# Fitting a nanobody to an alanine-rich face of ribosomal protein bS20

This site on the bacterial small ribosomal subunit protein bS20 gives a binder little to hold. It is a helical surface rich in alanine, whose methyl groups offer only shallow nonpolar relief, with a glutamate and a lysine alongside. A binder has to cover the small side chains while accommodating both charges.

Target sequence: MANHKSAMKRIKQTAKRTERNKHERSTLRTFIKRVREAVATKDQEAAKAALAVAIPVIDGAATKGIIHSSNASRNVSRLTKLVNTLG

Starting nanobody (VHH): EVQLVESGGGLVQPGGSLRLSCAASGFTIRGSGIIGWVRRAPGKGEELVARLYINLDDTSYADSVKGRFTISADISKNTAYLQMNSLRVEDTAVYYCAKGVYDPSRGRPLPDYWGQGTLVTVSS

Co-folded model of the target and the binder:
Amino acid sequence: MANHKSAMKRIKQTAKRTERNKHERSTLRTFIKRVREAVATKDQEAAKAALAVAIPVIDGAATKGIIHSSNASRNVSRLTKLVNTLG
Amino acid sequence: EVQLVESGGGLVQPGGSLRLSCAASGFTIRGSGIIGWVRRAPGKGEELVARLYINLDDTSYADSVKGRFTISADISKNTAYLQMNSLRVEDTAVYYCAKGVYDPSRGRPLPDYWGQGTLVTVSS
Repeated sequence: MANHKSAMKRIKQTAKRTERNKHERSTLRTFIKRVREAVATKDQEAAKAALAVAIPVIDGAATKGIIHSSNASRNVSRLTKLVNTLG
Repeated sequence: EVQLVESGGGLVQPGGSLRLSCAASGFTIRGSGIIGWVRRAPGKGEELVARLYINLDDTSYADSVKGRFTISADISKNTAYLQMNSLRVEDTAVYYCAKGVYDPSRGRPLPDYWGQGTLVTVSS
């Protein structure tokens, strides 16, 4: 029956999606880390710049289904508060 | 391929106004996170005039232009603008649109793509 071929196709598609999701999550973590690092240097302009480039990455991750939209909003809010501690 | 094309420069009298435009291609202004304007006057170095932090609803201006210049962007047209009011002779320069990138090894944001520039001359 066709169920075996459908299962094999689904296994391959799942593996490809898992690897893409791993890469996307690693990218997301990198940009979030850069915001925190910039805040640690106490440089307000650097922190704002890091946040500004991180937001499209976080929102894009939500659009791609890597994280839920509520998780994206929470990340943006928390990082924005962190950056605001400098000014 | 990233390109930035400036326009809107010209000759204007002191006290006058100009609006510069920067058409972006090869990237989206929304996805870049930062866009800015840099100027170079004769005998002076480069000066970061204005920076727009996309999605932060925030800007940064050089002290020399605060209250007179306004940076903005139209995301749907992928175009940034610099509205220059109350122009002074000291504002005479070539104005460059710049795509900013945060690089933690440098400790501050620096532009990594520049346009060809548009000349603004303020003269009575």

All structures and binding effects here are computed by a model, not measured. Numbering is sequential along each chain and follows no antibody scheme. Each mutant is made from the running best nanobody, initially the starting design, and compared with it.

## Phenylalanine in place of Tyr102

In this binder, phenylalanine in place of Tyr102 is predicted to leave binding about the same. Both rings at this CDR3 position lie against target Ala46, Ala49 and Ala50, which suggests that the hydroxyl adds little on these methyl groups. Tyrosine stays.

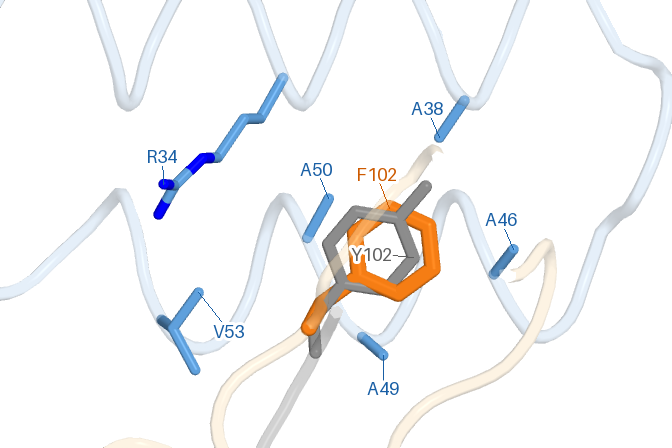
Phenylalanine (orange) in place of Tyr102 (gray), with target residues in blue, including Ala46, Ala49 and Ala50. These views use one predicted model apiece and draw its polar contacts as dashes; some don't hold up in repeat predictions, and the text doesn't count them.

## Serine in place of Leu56

Grafting serine onto the running best in place of Leu56 loosens its predicted grip. This CDR2 leucine rests on target Lys48, Leu51 and Ala52, whereas the mutant cannot be placed reliably. Serine is probably too small and polar to cover that patch, and it is dropped.

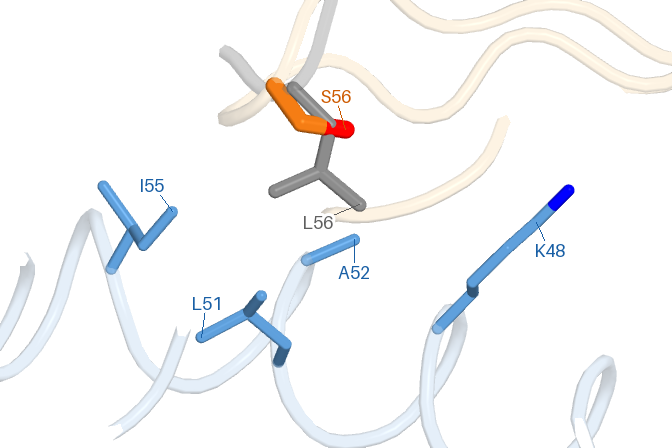
Serine in place of Leu56, overlaid on the earlier pose beside target Lys48, Leu51 and Ala52.

## Tryptophan in place of Leu56, leucine in place of Gly107

Our model estimates that tryptophan in place of Leu56, with leucine in place of Gly107, diminishes binding. Gly107 in CDR3 only grazes target Asp43 and Ala46, and the mutant's contacts are uncertain. Added bulk could crowd either loop, so neither replacement can be singled out. Neither is kept.

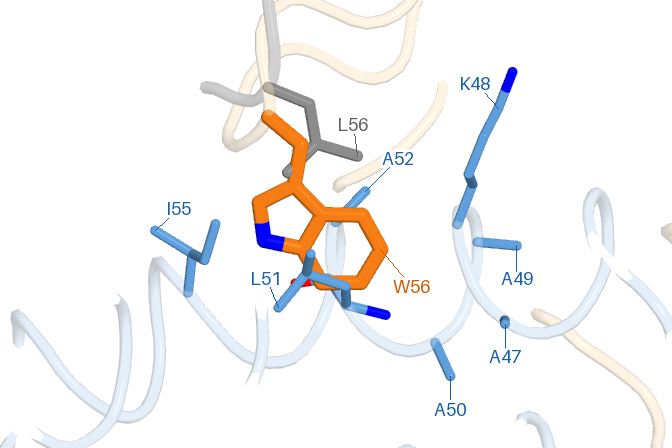
Tryptophan in place of Leu56, overlaid on the earlier pose near target Lys48, Leu51 and Ala52.

## Arginine in place of Leu56

The variant with arginine in place of Leu56 loses predicted affinity and is set aside. No dependable binding geometry emerges. A positive charge is plausibly unwelcome between the target's nonpolar Leu51 and its similarly charged Lys48.

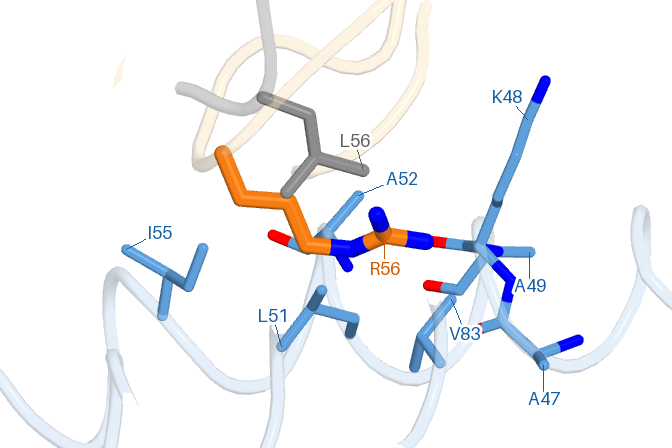
Arginine in place of Leu56, superimposed on the earlier pose with target Lys48, Leu51 and Ile55.

## Phenylalanine in place of Leu56

With phenylalanine in place of Leu56, the modelled complex is less stable, so leucine stays. The ring is nonpolar but finds no clear seat on target Lys48, Leu51 and Ala52. Hydrophobicity alone seems insufficient, and leucine's size and branched shape may matter too.

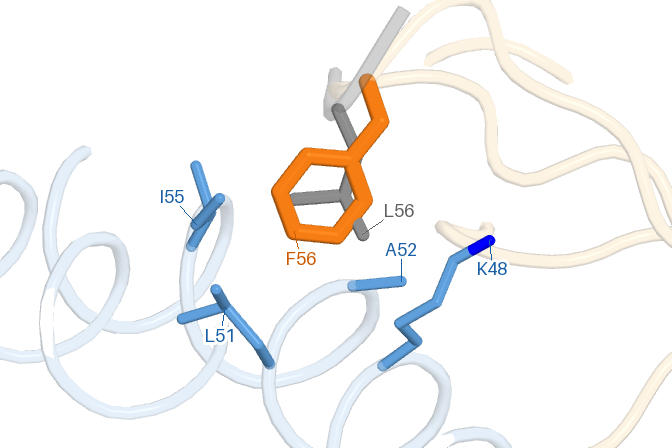
Phenylalanine in place of Leu56, beside target Lys48, Leu51, Ala52 and Ile55.

## Valine in place of Leu56, glutamate in place of Asp58

The mutant with valine in place of Leu56 and glutamate in place of Asp58 is predicted to bind worse than the running best. Asp58 in CDR2 forms a salt bridge with target Lys48, while the mutant's arrangement is unresolved. Both replacements preserve chemical character but alter reach, and either could spoil the fit. Both are dropped.

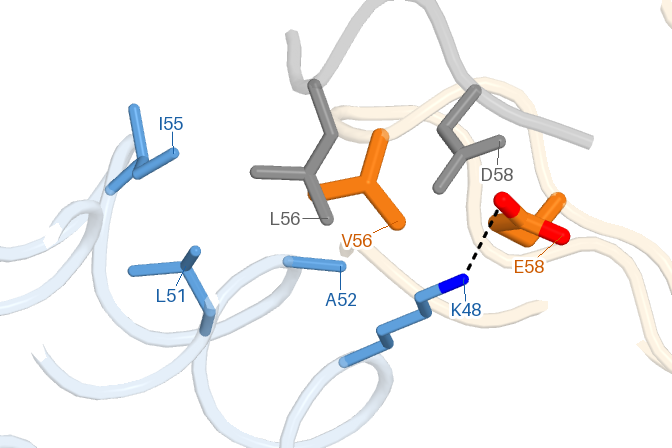
Valine in place of Leu56 and glutamate in place of Asp58, near target Lys48, Leu51 and Ala52.

## Serine in place of Gly31

In this binder, serine in place of Gly31 does not appreciably alter predicted binding. Both residues merely brush target Pro56, so this peripheral CDR1 position appears to accept a small side chain without using it. Glycine stays.

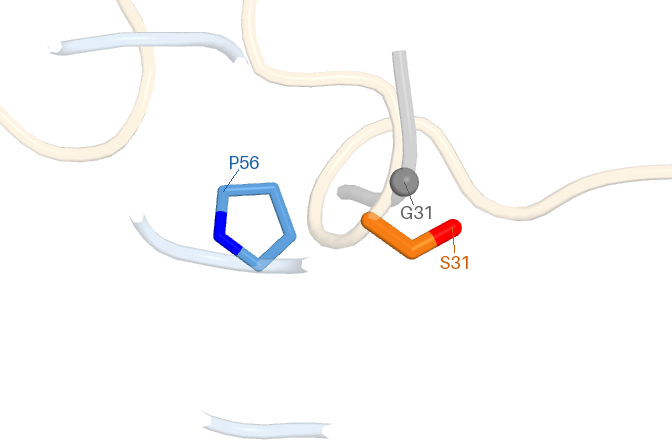
Serine in place of Gly31, near target Pro56.

## Tyrosine in place of Leu56

Putting tyrosine in place of Leu56 loosens the running best's modelled grip. Leucine's contacts with target Lys48, Leu51 and Ala52 give way to an uncertain placement. As with phenylalanine, a broad, rigid ring seems ill suited here, and leucine is retained.

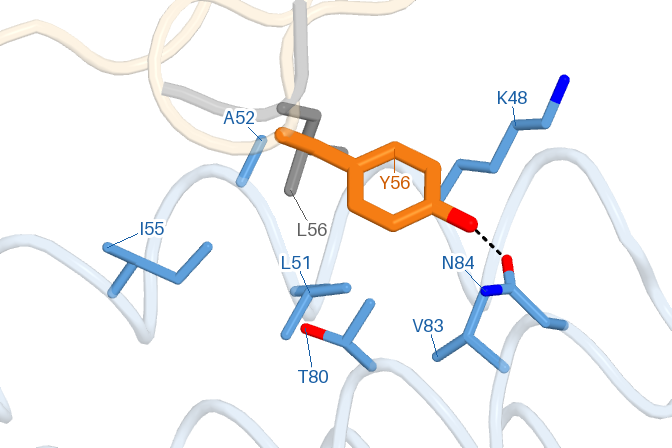
Tyrosine in place of Leu56, with target residues including Lys48, Leu51, Ile55 and Val83.

## Histidines in place of Arg51 and Tyr53

Our model estimates that histidines in place of Arg51 and Tyr53 diminish binding. In CDR2, Arg51 forms a salt bridge with target Glu45, while Tyr53 hydrogen-bonds to that glutamate and covers target Lys48, Ala49 and Ala52. The mutant has no trustworthy geometry. Histidine, shorter and mostly neutral, could fall short in either role, and the pair is discarded.

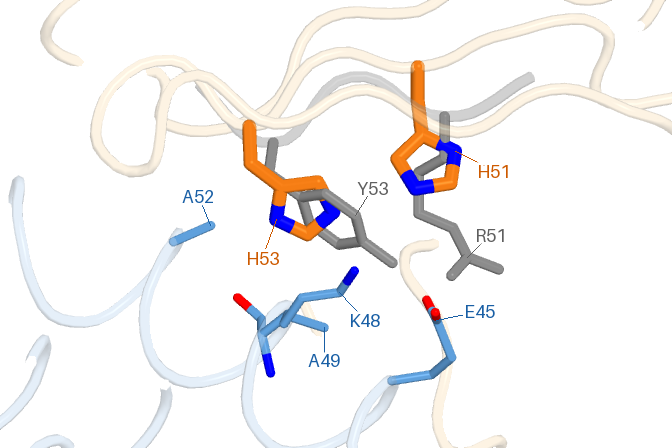
Histidines in place of Arg51 and Tyr53, with target Glu45, Lys48, Ala49 and Ala52.

## Tryptophan in place of Ile34, lysine in place of Tyr53

The variant with tryptophan in place of Ile34 and lysine in place of Tyr53 loses computed affinity. Ile34 in CDR1 meets target Ala49 and Val53, but the new side chains cannot be located with confidence. Tryptophan may be too bulky, or lysine a poor substitute for a ring beside target Lys48. Neither is kept.

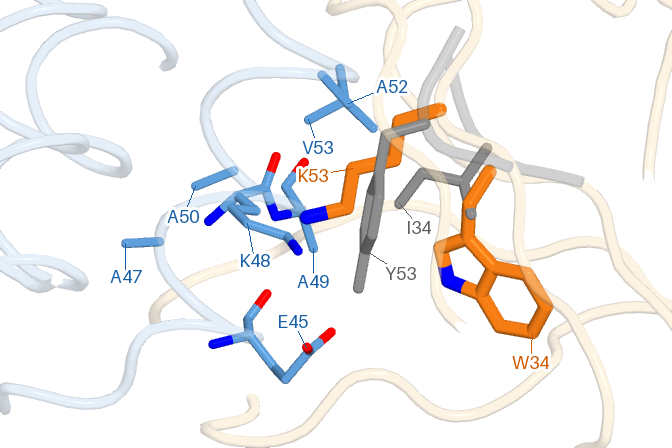
Tryptophan in place of Ile34 and lysine in place of Tyr53, overlaid on the earlier pose with target Glu45, Lys48, Ala49 and Val53.

## Serine in place of Asp58

With serine in place of Asp58, the modelled complex is about equally stable. The salt bridge to target Lys48 becomes a hydrogen bond, suggesting that a neutral polar partner can serve this lysine. Aspartate stays.

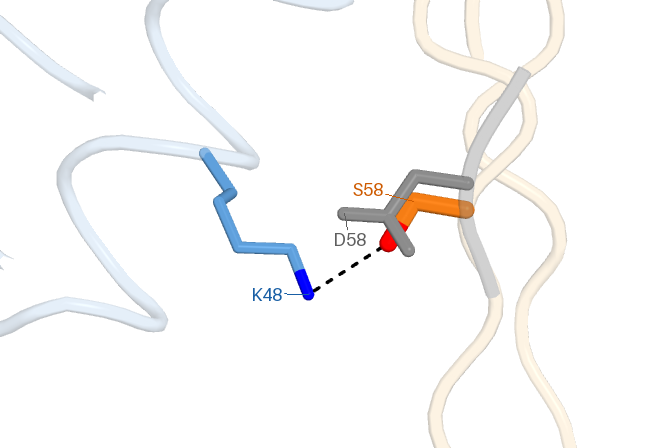
Serine in place of Asp58, beside target Lys48.

## Serine in place of Gly33

Against the running best, the mutant with serine in place of Gly33 is computed to bind worse. This CDR1 glycine scarcely reaches target Ala52, and the mutant's pose is unsettled, so contacts do not explain the loss. Glycine, which is kept, may permit a backbone shape that serine disfavors.

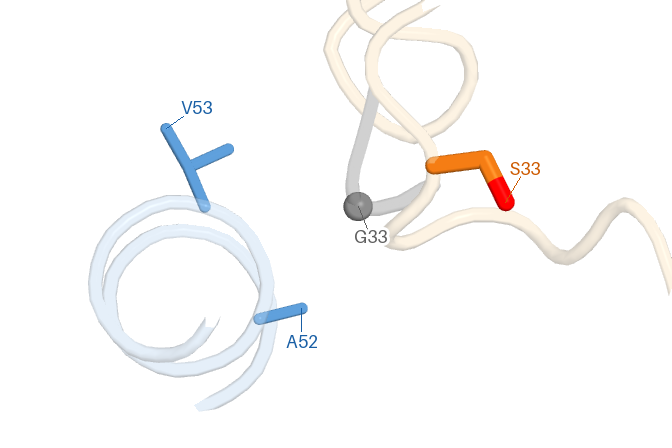
Serine in place of Gly33, near target Ala52 and Val53.

## Glycine in place of Asp58

In this binder, glycine in place of Asp58 reduces predicted binding and is not adopted. No reliable complex emerges. Unlike aspartate or serine, glycine offers target Lys48 no side-chain partner, and it may also make the loop too flexible.

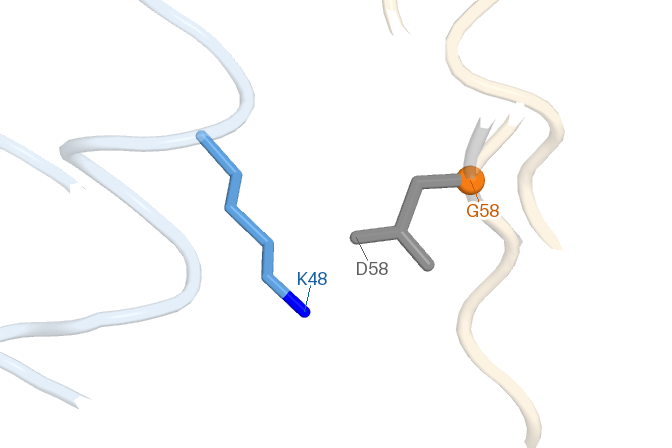
Glycine in place of Asp58, beside target Lys48.

## Tryptophan in place of Tyr102

Grafting in tryptophan in place of Tyr102 leaves the expected grip essentially unchanged. Of the target's Ala46, Ala49 and Ala50, the larger ring retains only Ala49, while binder Ser60 gains a hydrogen bond to target Glu45. These shifts may offset each other. Tyrosine remains.

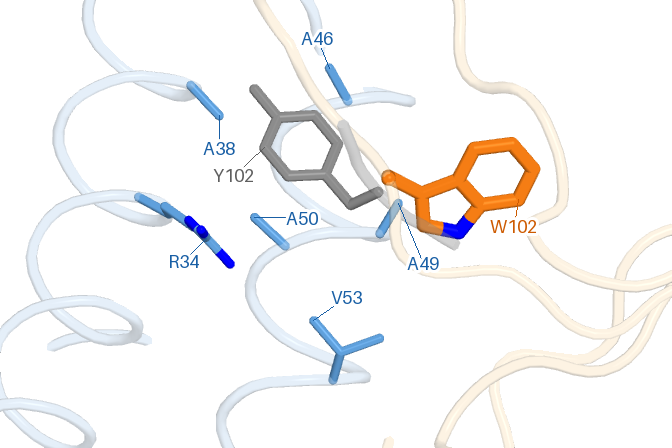
Tryptophan in place of Tyr102, with target residues including Ala46, Ala49 and Ala50.

## Leucine in place of Pro109

Our model estimates that leucine in place of Pro109 boosts binding, and this mutant becomes the running best. The CDR3 proline contacts target Ala46 and Ala49, whereas leucine contacts only Ala49. Elsewhere, binder Tyr53 gains packing against target Glu45 and binder Asp58 against target Lys48, while binder Ile34 loses target Ala49. The benefit may therefore come from the interface settling differently once proline's backbone constraint is lifted.

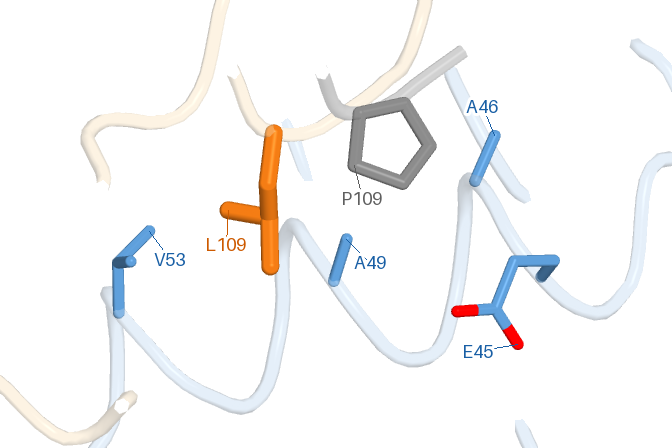
Leucine in place of Pro109, with target Glu45, Ala46, Ala49 and Val53.

## Isoleucine in place of Leu109

The variant with isoleucine in place of Leu109 gains predicted affinity and is carried forward. Both isomers rest on target Ala49, so the contacts leave the gain unexplained. Branching closer to the backbone might steady the loop.

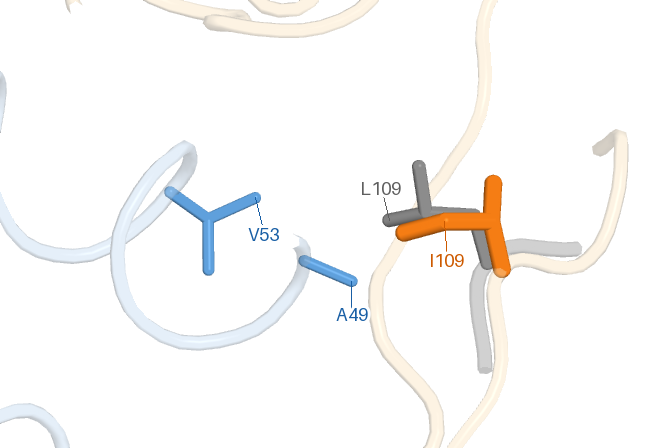
Isoleucine in place of Leu109, near target Ala49 and Val53.

## Threonine in place of Tyr53

With threonine in place of Tyr53, the modelled complex is far less stable. Tyrosine spans target Glu45, Lys48, Ala49 and Ala52 and hydrogen-bonds to the glutamate, while the mutant finds no convincing pose. Threonine has a hydroxyl but probably lacks the reach and surface to cover successive helical turns. It is rejected.

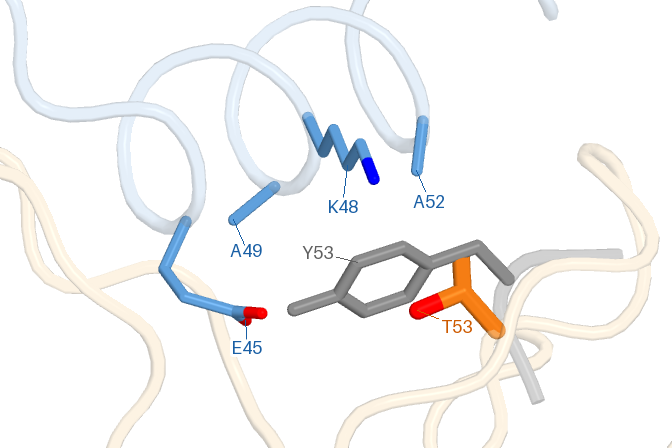
Threonine in place of Tyr53, with target Glu45, Lys48, Ala49 and Ala52.

## Phenylalanine in place of Tyr53, leucine in place of Gly100

The mutant with phenylalanine in place of Tyr53 and leucine in place of Gly100 is predicted to bind better, and becomes the running best. Phenylalanine gives up the hydrogen bond but still covers target Glu45, Lys48, Ala49 and Ala52. Leu100 in CDR3, like the glycine, makes no consistent target contact.

Binder Ile34 regains target Ala49 as binder Ile109 eases away from it, and binder Tyr102 picks up contact with target Ala46. The hydroxyl appears dispensable in this setting. Leu100 could act by shaping its loop, however, so the gain cannot be assigned to either replacement alone.

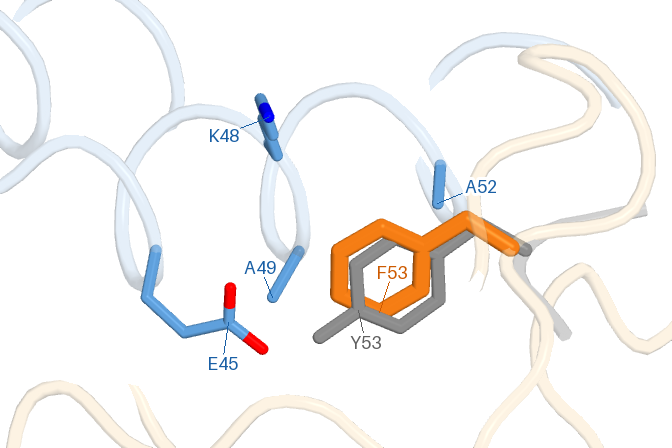
Phenylalanine in place of Tyr53, with target Glu45, Lys48, Ala49 and Ala52.

## Tyrosine in place of Ile109

In this binder, tyrosine in place of Ile109 sharply reduces predicted binding. Isoleucine lightly touches target Ala49, whereas the mutant binds in a different pose with tyrosine skimming target Ala52. The large ring may not fit the earlier arrangement, and isoleucine stays.

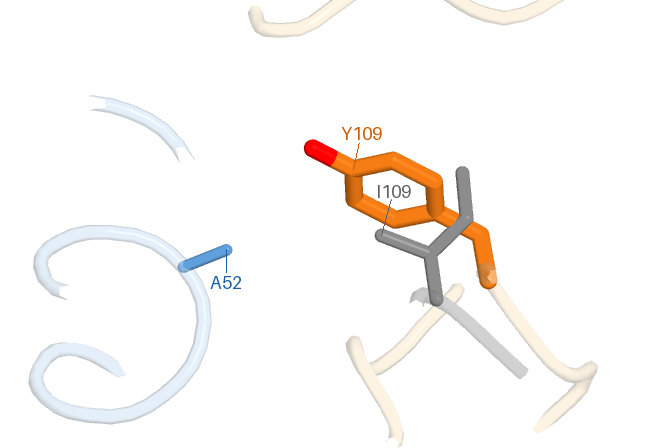
Tyrosine in place of Ile109 near target Ala52, with the previous binder overlaid on the new pose.

## The design with Phe53, Leu100 and Ile109

The overall best carries phenylalanine in place of Tyr53, leucine in place of Gly100 and isoleucine in place of Pro109. It is predicted to bind far better than the starting nanobody, with a confidently modelled interface.

Final sequence: EVQLVESGGGLVQPGGSLRLSCAASGFTIRGSGIIGWVRRAPGKGEELVARLFINLDDTSYADSVKGRFTISADISKNTAYLQMNSLRVEDTAVYYCAKLVYDPSRGRILPDYWGQGTLVTVSS

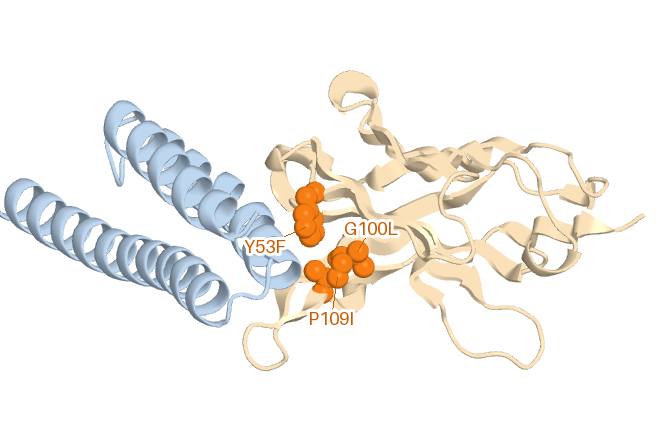
The whole final complex, with the target pale blue, the binder pale orange and the changed side chains Phe53, Leu100 and Ile109 as orange spheres.

## What this target wants from a binder

The predictions favor closely fitted nonpolar side chains, especially in CDR2. Binder position 53 suits a phenylalanine or tyrosine ring across target Glu45, Lys48, Ala49 and Ala52. At binder position 56, leucine against target Lys48 and Leu51 outperforms every alternative tried. Binder Ile34 and Tyr102 extend the cover over the target's alanines and Val53, and position 102 also accepts phenylalanine or tryptophan. Binder Asn55 and Pro104 meet target Ile55 and Arg34 respectively, but their preferences are untested.

The favored designs also give the target's Glu45 and Lys48 polar partners: binder Arg51 for the glutamate, though it is never varied alone, and aspartate or serine at binder position 58 for the lysine. In CDR3, isoleucine is preferred at 109 despite its light contact, and Leu100 is supported only together with Phe53.

On the binder, the predictions argue against serine, arginine or aromatic rings at 56, threonine at 53, glycine at 58, serine at 33 and tyrosine at 109. The last two suggest that even a position that hardly meets the target may have little tolerance for extra bulk.